# A minibinder against a cyanovirin-N domain-containing protein

The target was a cyanovirin-N domain-containing protein from Sordariomycetes.

Target sequence: MKSLTAVALLAASANVLAASDFSVTCIDEAVDPKTQVLTANCDTGDGKGTLKATSLDLDDCFAYTDNKIVLSRRGNFSQFCDDCHLYYLPDPYWPRLLAWVNCTCIGAADEVAVNIDWGIENNFGTLRC

Starting binder sequence: MKKMRVFKEELESGHKVYYANVDGYAFLLFIDLEGNEIFEAKRQGNKPLPEEYREKFLEAVKNIEDPSIEVELR

Here is the predicted structure of the unmutated complex.
């Protein structure tokens, strides 16, 4: 009987499906191109659909290294990047959109993009990295 | 409304998606392996989503499948 194995597999699958992607449980996302602060209204996880207004300074989450924006706590990427714009690209596996930002960064010929959905979570209504 | 540029991609799973970003809105049309359509939209901030944007997106998707027809975005 595979019920215990199926439970563990389902839990792992559910964690992969929902674990990192803040934009799945948040709405009204915006990034201020002057401050690089992400704002959103995020589900608190109370099962009632309660939304909490929350913000996260992307400088606390990302650094700019080798012409790339990368996940790095207190990375202060905005010292080298500005004019960041939020946009959305398809999830490679699921019927949903994921949040990205494009920024103008020192030393790069083109805008530099990063998937911020894979670096930021909604923790019971609070954005954090 | 700015010109809407719609992209078509085939995912690793073999599913087809169409997507666009325009004027702070984003749209996705996902077609599952049975041919069912799943539509999603995102908006930046608390902007209302006008129905004409959804309509123009879906019309543009049809024009990708028939390149002889251009979608007029005004």

All structures and effects on binding were computed, not measured, and reflect how a predictive model judged each interface.

## Trial 1

Isoleucine in place of binder Leu11, with aspartate in place of Glu65, was predicted to be advantageous. Leu11, on the first strand, had packed against target Pro92, and isoleucine reached Tyr93 as well. Neighbouring binder Glu12 gained contact with both, including a backbone hydrogen bond to Pro92. Loop position 65 stayed off the interface, so the gain probably arose around position 11. This variant became the parent sequence.

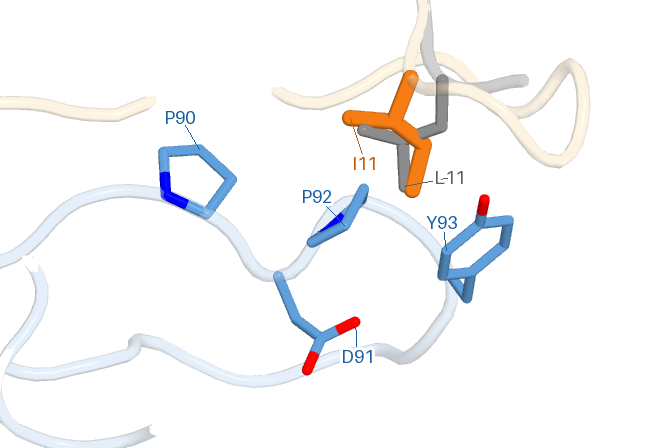
Isoleucine in place of Leu11, near target Pro92 and Tyr93, with the old side chain gray, the new one orange and target residues blue. Only one of the repeated predictions is pictured each time, with dashes for its possible hydrogen bonds; some don't hold up in repeat predictions, and the text doesn't count them.

## Trial 2

Lysine in place of Glu12 and phenylalanine in place of Val17 were together predicted to be damaging. On the second strand, phenylalanine met target Pro90 just as valine had. Lys12, however, lost the loop's hold on target Pro92 and Tyr93, and binder Ile11 and Ser13 also let go. The bulkier ring apparently did not make up for this, and neither mutation was kept.

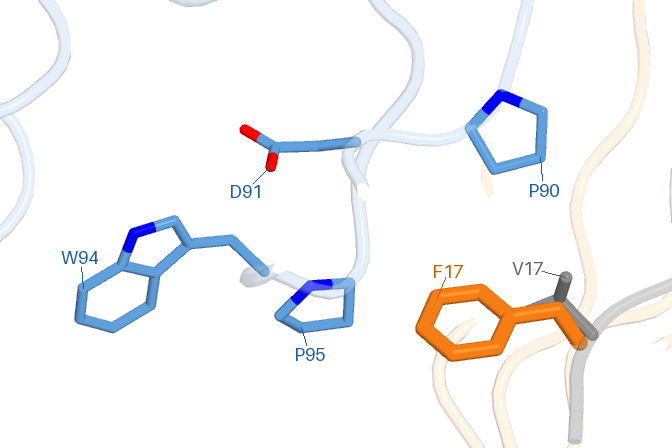
Phenylalanine in place of Val17, near target Pro90 and Pro95.

## Trial 3

Phenylalanine in place of Glu40, with methionine in place of Gln44, was predicted to be tolerated. On the fourth strand, position 40 traded contact with target Arg96 and a hydrogen bond to the Leu97 backbone for packing on Pro95. In the following loop, Met44 extended glutamine's contact with target Leu86 to Tyr87 and Tyr88. New nonpolar contact may have offset the lost bond. With no clear gain, the parent sequence stood.

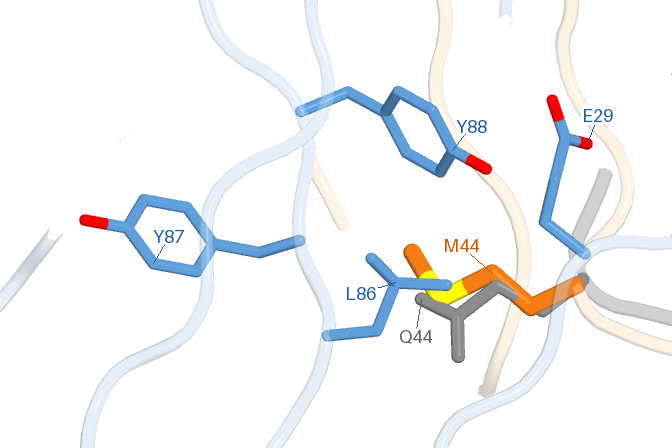
Methionine in place of Gln44, near target Leu86, Tyr87 and Tyr88.

## Trial 4

Severe damage was predicted for leucine in place of Phe39 with methionine in place of Arg54, and the pair was dropped. Neither original residue, on the fourth strand and first helix respectively, had steadily touched the target, yet the variant could not be placed reliably. The contacts offered no explanation, though the binder's own fold may have suffered.

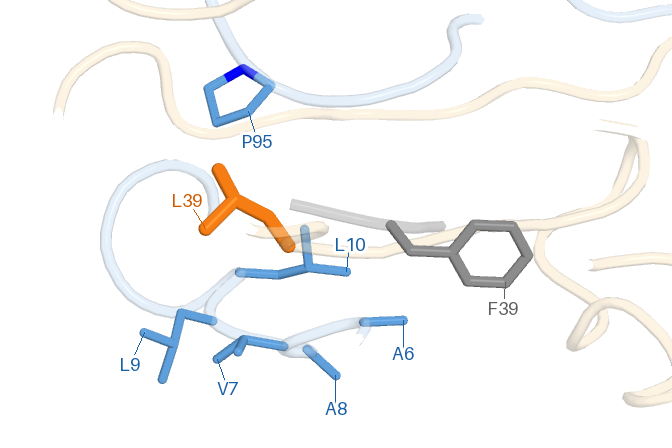
Leucine in place of Phe39, laid onto the earlier pose near target Leu9, Leu10 and Pro95.

## Trial 5

Aspartate in place of Glu12, with alanine in place of Ile38, was predicted to be damaging and was discarded. Ala38, on the fourth strand, still touched target Pro95, though with less nonpolar surface to offer. Asp12 kept glutamate's charge but lost target Pro92 and Tyr93, and binder Ile11 and Ser13 again disengaged. A negative charge alone seemed insufficient to hold this loop.

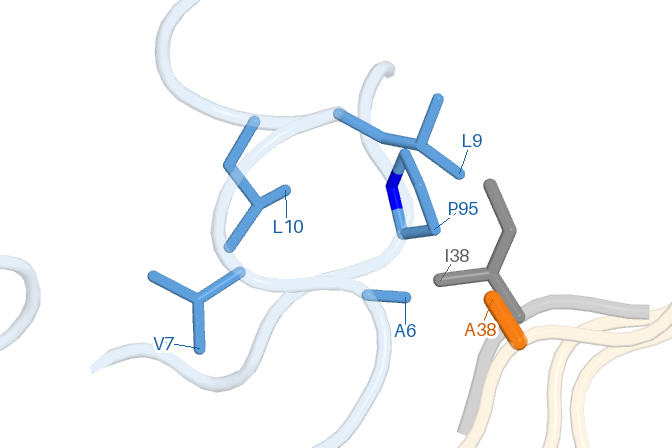
Alanine in place of Ile38, near target Pro95.

## Trial 6

With alanine in place of Ile11 and glutamine in place of Asn46, the prediction was for a tolerated change. Binder positions 11 and 12 both released target Pro92 and Tyr93. Meanwhile Gln46 packed on target Asp28, which the shorter loop asparagine had only grazed, and binder Glu40 gained packing on Leu97. Contacts around position 11 thus appeared replaceable. The parent sequence was retained.

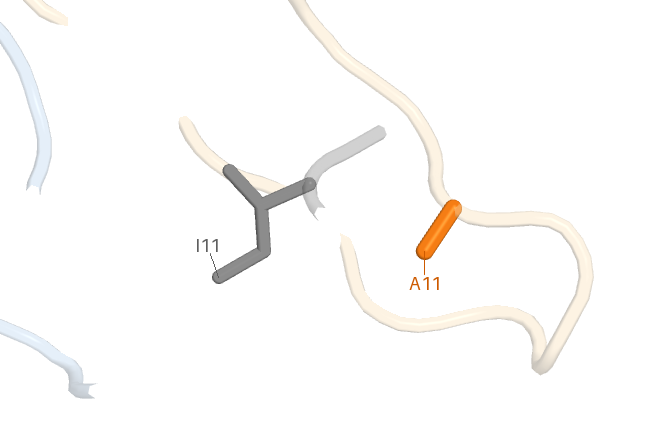
Alanine in place of Ile11, with no target residue near enough to be drawn.

## Trial 7

Threonine in place of Glu9 and phenylalanine in place of Leu28 were jointly predicted to be advantageous. Thr9, on the first strand, merely brushed target Pro90, where glutamate had made no steady contact. Phe28, on the third, kept leucine's target partners: Pro90, Pro95, Arg96 and Leu97. The binder shifted, gaining packing between its Glu40 and target Leu97 while shedding some contact with Pro92 and Tyr88. An aromatic face may have filled the proline-lined site better, although neither mutation was tested alone. Both entered the parent sequence.

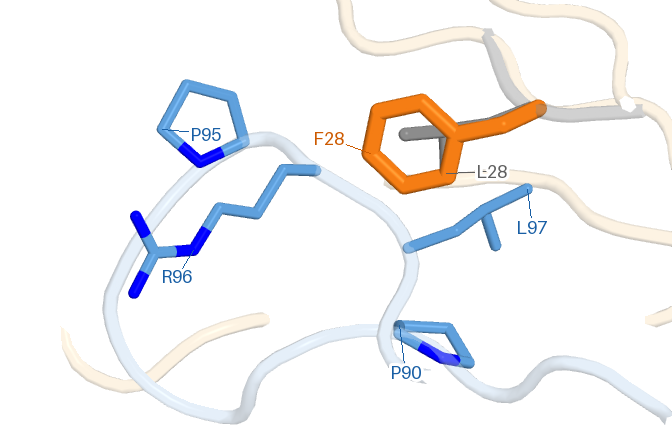
Phenylalanine in place of Leu28, among target Pro90, Pro95, Arg96 and Leu97.

## Trial 8

Lysine in place of Phe30, with alanine in place of Glu40, was predicted to be highly damaging. Phe30, on the third strand, had packed on target Pro95, which lysine scarcely reached. Ala40 lost both its packing and its hydrogen bond with target Leu97, and binder Ile11 disengaged. Weakening two neighbouring contacts probably loosened the whole patch. Neither mutation was kept.

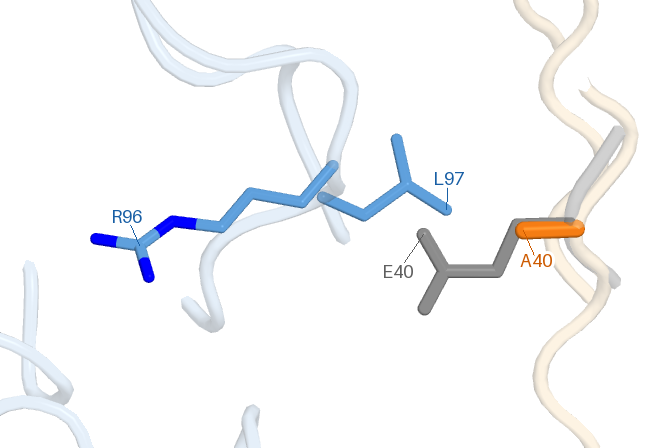
Alanine in place of Glu40, near target Arg96 and Leu97.

## Trial 9

Tryptophan in place of Glu12 and glutamate in place of Phe28 gave a severely damaging prediction and were set aside. Trp12 spread across target Tyr93, Trp94 and Pro95, exchanging a hydrogen bond with Pro92 for one with Tyr93. Glu28 bonded to the target Arg96 backbone but abandoned Pro90 and Pro95. Putting a carboxylate into this largely nonpolar site was the likelier cost.

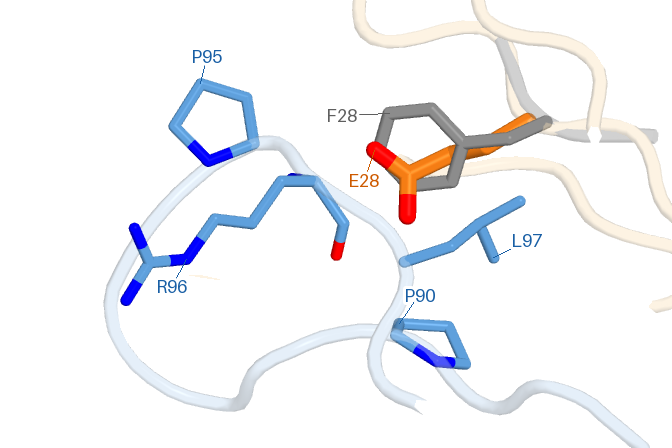
Glutamate in place of Phe28, near target Pro90, Pro95, Arg96 and Leu97.

## Trial 10

Aspartates in place of Glu40 and Lys42 were predicted to be very damaging. Lys42, on the fourth strand, had hydrogen-bonded to the backbones of target Ser23 and Cys26, formed a salt bridge with Glu29 and packed on Tyr88. A short acid could not reproduce this network, and Asp40 lost target Leu97 too. The binder shifted and its Arg43 moved from target Asp28 to Ser23 and Glu29, suggesting that this site favored a cation. The parent sequence stood.

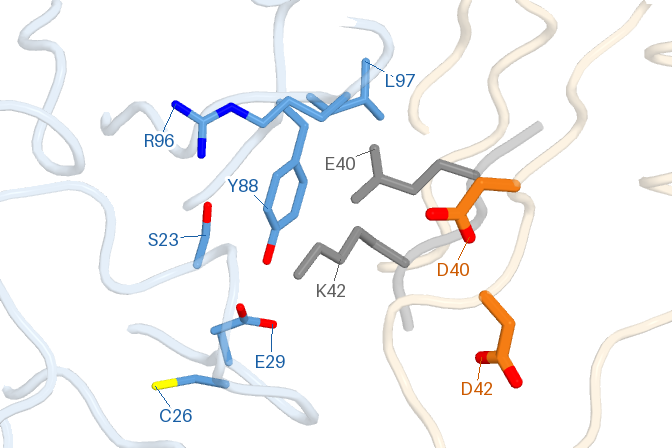
Aspartates in place of Glu40 and Lys42, near target Ser23, Cys26, Glu29 and Leu97.

## Trial 11

Phenylalanine in place of Asn21, with methionine in place of Phe30, was predicted to be strongly damaging. On the second strand, Phe21 packed on target Tyr87 and Tyr88 but could not supply asparagine's hydrogen bond to the Tyr88 backbone. Met30 still touched target Pro95, while binder Phe28 lost Pro90 and Ile11 lost Tyr93. Either the missing bond or the missing ring could have been responsible, and both mutations were dropped.

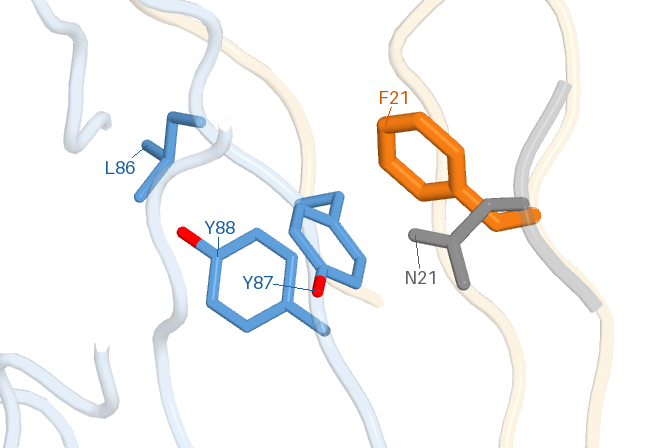
Phenylalanine in place of Asn21, near target Tyr87 and Tyr88.

## Trial 12

Heavy damage was predicted for aspartate in place of Tyr19 with arginine in place of Phe30. Tyr19, on the second strand, had covered target Leu89 and Pro90, but aspartate reached only Pro90. Arg30 stayed against target Pro95, yet the binder shifted and its Ile11 and Glu12 lost contacts. Charged groups probably suited these nonpolar surfaces poorly. The parent sequence was unchanged.

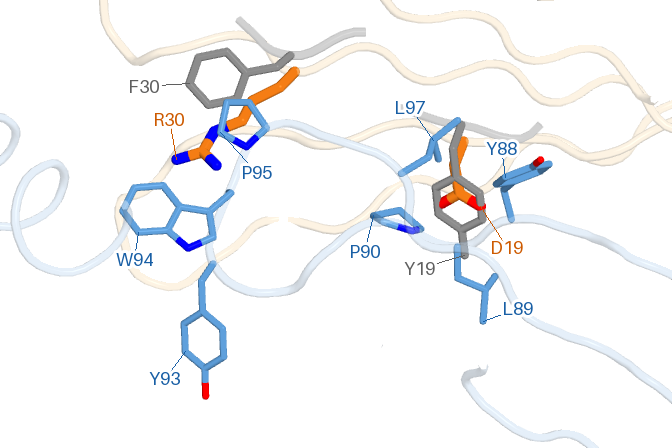
Aspartate in place of Tyr19 and arginine in place of Phe30, near target Leu89, Pro90 and Pro95.

## Trial 13

Tryptophan in place of Tyr19, with leucine in place of Phe28, was predicted to be damaging and was not adopted. Both positions kept all their target partners, so the contacts did not explain the decline. It was consistent with phenylalanine fitting better at position 28, but the larger ring at 19 could also have contributed.

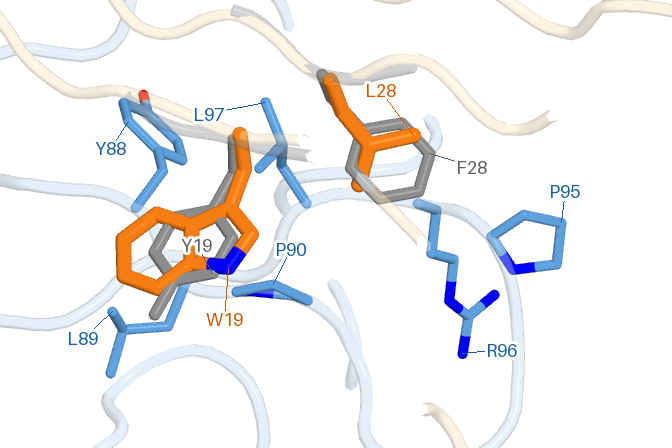
Tryptophan in place of Tyr19 and leucine in place of Phe28, near target Leu89, Pro90 and Leu97.

## Trial 14

Glutamine in place of Tyr19 and threonine in place of Asn21 were predicted to be severely damaging. Gln19 lost target Leu89, and Thr21 lost the hydrogen bond to Tyr88. As the binder shifted, its Ala26 left target Tyr88 and its Phe28 left Pro95. New contacts from binder Ile11 and Glu12 apparently could not compensate, and the pair was discarded.

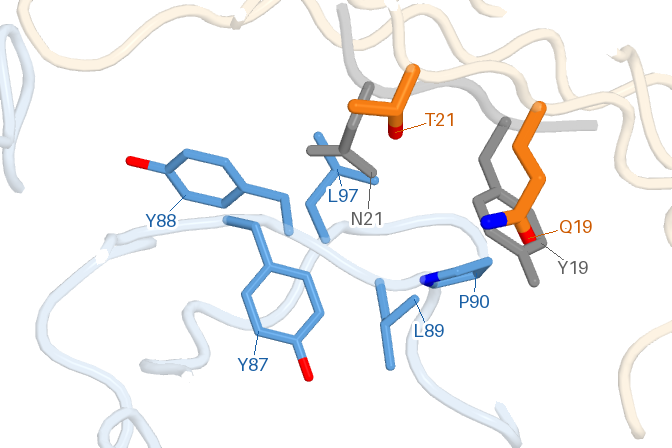
Glutamine in place of Tyr19 and threonine in place of Asn21, near target Tyr88, Leu89 and Pro90.

## Trial 15

For valine in place of Ile11 with glutamate in place of Tyr19, the prediction was again highly damaging. No dependable binding arrangement emerged. Since even alanine at position 11 had been tolerated in trial 6, suspicion fell on the acid replacing the ring over target Leu89 and Pro90. Neither mutation was carried forward.

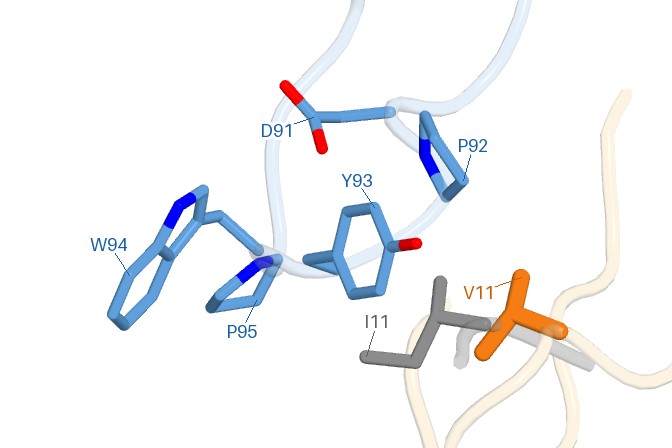
Valine in place of Ile11, near target Pro92 and Tyr93.

## Trial 16

Methionine in place of Phe30, with phenylalanine in place of Arg43, was predicted to be very damaging. Loop residue Arg43 had formed a salt bridge with target Asp28, whereas phenylalanine only skimmed Asp28 and Glu29. Met30 retained target Pro95, but binder Ile11 lost Tyr93, as in trial 11. Both the lost charge pair and the lost ring were plausible causes. The parent sequence stood.

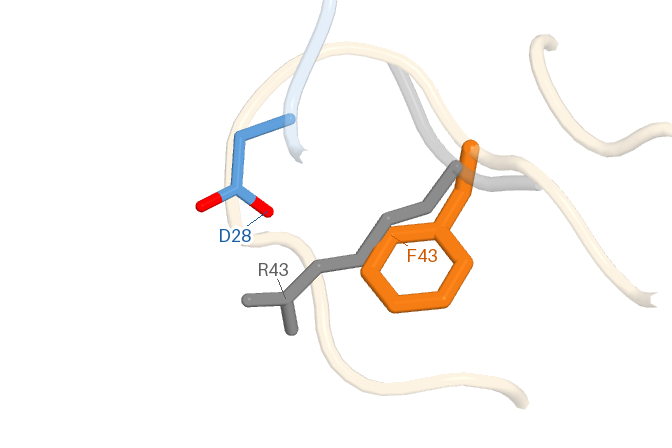
Phenylalanine in place of Arg43, near target Asp28.

## Trial 17

Asparagine in place of Glu12 and isoleucine in place of Glu40 were predicted to be tolerated. Asn12 lost the hydrogen bond to target Pro92 and stayed only in light contact, while binder Ile11 moved from Tyr93 to Trp94. Ile40 packed on target Leu97 without glutamate's hydrogen bond. As in trial 3, nonpolar bulk seemed an adequate substitute there. The pair offered no clear gain and was not kept.

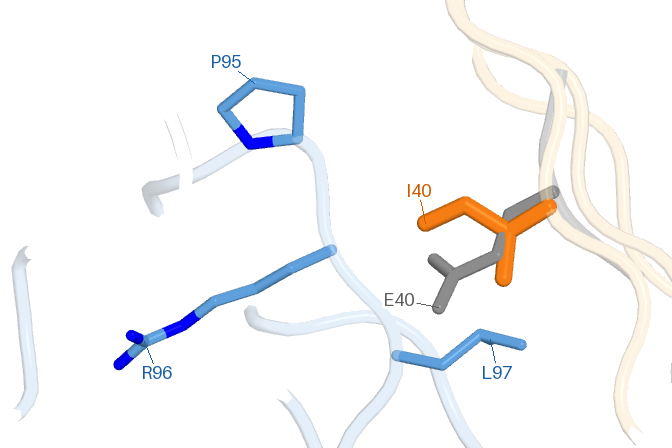
Isoleucine in place of Glu40, near target Arg96 and Leu97.

## Trial 18

Tryptophan in place of Phe30, with glutamate in place of Lys42, was predicted to be damaging. Trp30 kept target Pro95. Glu42 still packed on target Tyr88 but lost the bonds to Ser23 and Cys26 and brought a like charge close to Glu29. Binder Ile38 and Glu40 also lost their contacts, although Ile11 and Glu12 gained some. Repulsion probably contributed, and the pair was dropped.

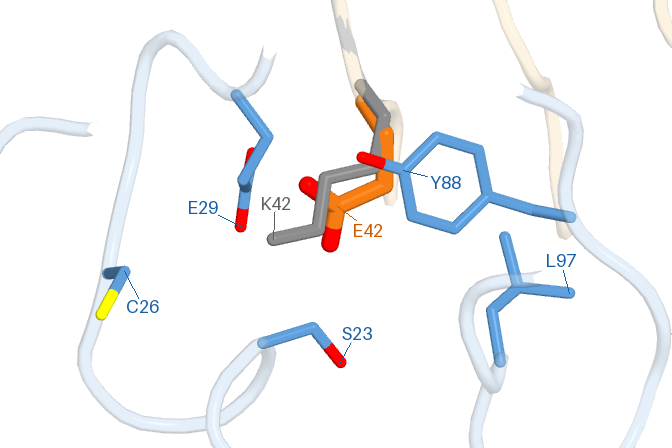
Glutamate in place of Lys42, near target Ser23, Cys26, Glu29 and Tyr88.

## The resulting design

The best design was that of trial 7, carrying Thr9, Ile11, Phe28 and Asp65. Its interface was modelled with confidence and was predicted to be far better than the starting one.

Final binder sequence: MKKMRVFKTEIESGHKVYYANVDGYAFFLFIDLEGNEIFEAKRQGNKPLPEEYREKFLEAVKNIDDPSIEVELR

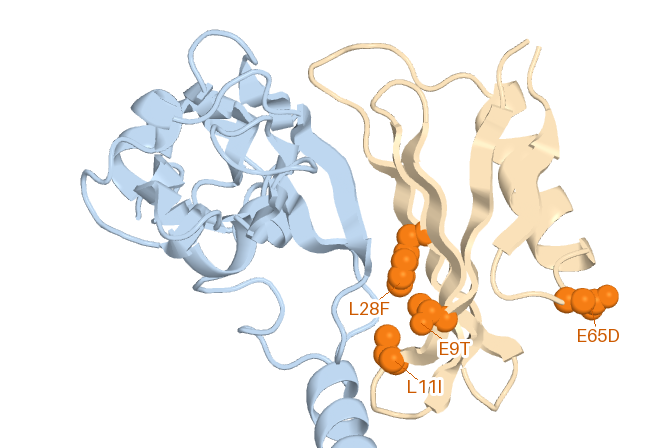
The final complex, with the target pale blue, the binder pale orange and side chains that differ from the start as orange spheres.

## What the predictions favored

Because mutations came in pairs, each preference was an inference. The predictions favored aromatic cover over the target's proline-rich stretch: binder Tyr19 on Leu89 and Pro90, Phe28 among Pro90, Pro95, Arg96 and Leu97, and Phe30 on Pro95, supported by Ile38. Every variant replacing one of these rings fared worse, even with tryptophan, and charged replacements accompanied large losses.

Beside this patch, the predictions favored precise polar partners: binder Asn21 for the target Tyr88 backbone, Lys42 for Ser23, Cys26 and Glu29, and Arg43 for Asp28. Binder positions 11 and 12 were more forgiving, though the best design held isoleucine and glutamate there. Position 40 accepted glutamate or a sizeable nonpolar side chain, whereas alanine and aspartate lost contact.

The changes to avoid, on these predictions, were charges on the target's nonpolar patch, acids at binder position 42, loss of the polar partners, and the combined replacement of Phe39 and Arg54, which seemed to matter without steadily touching the target.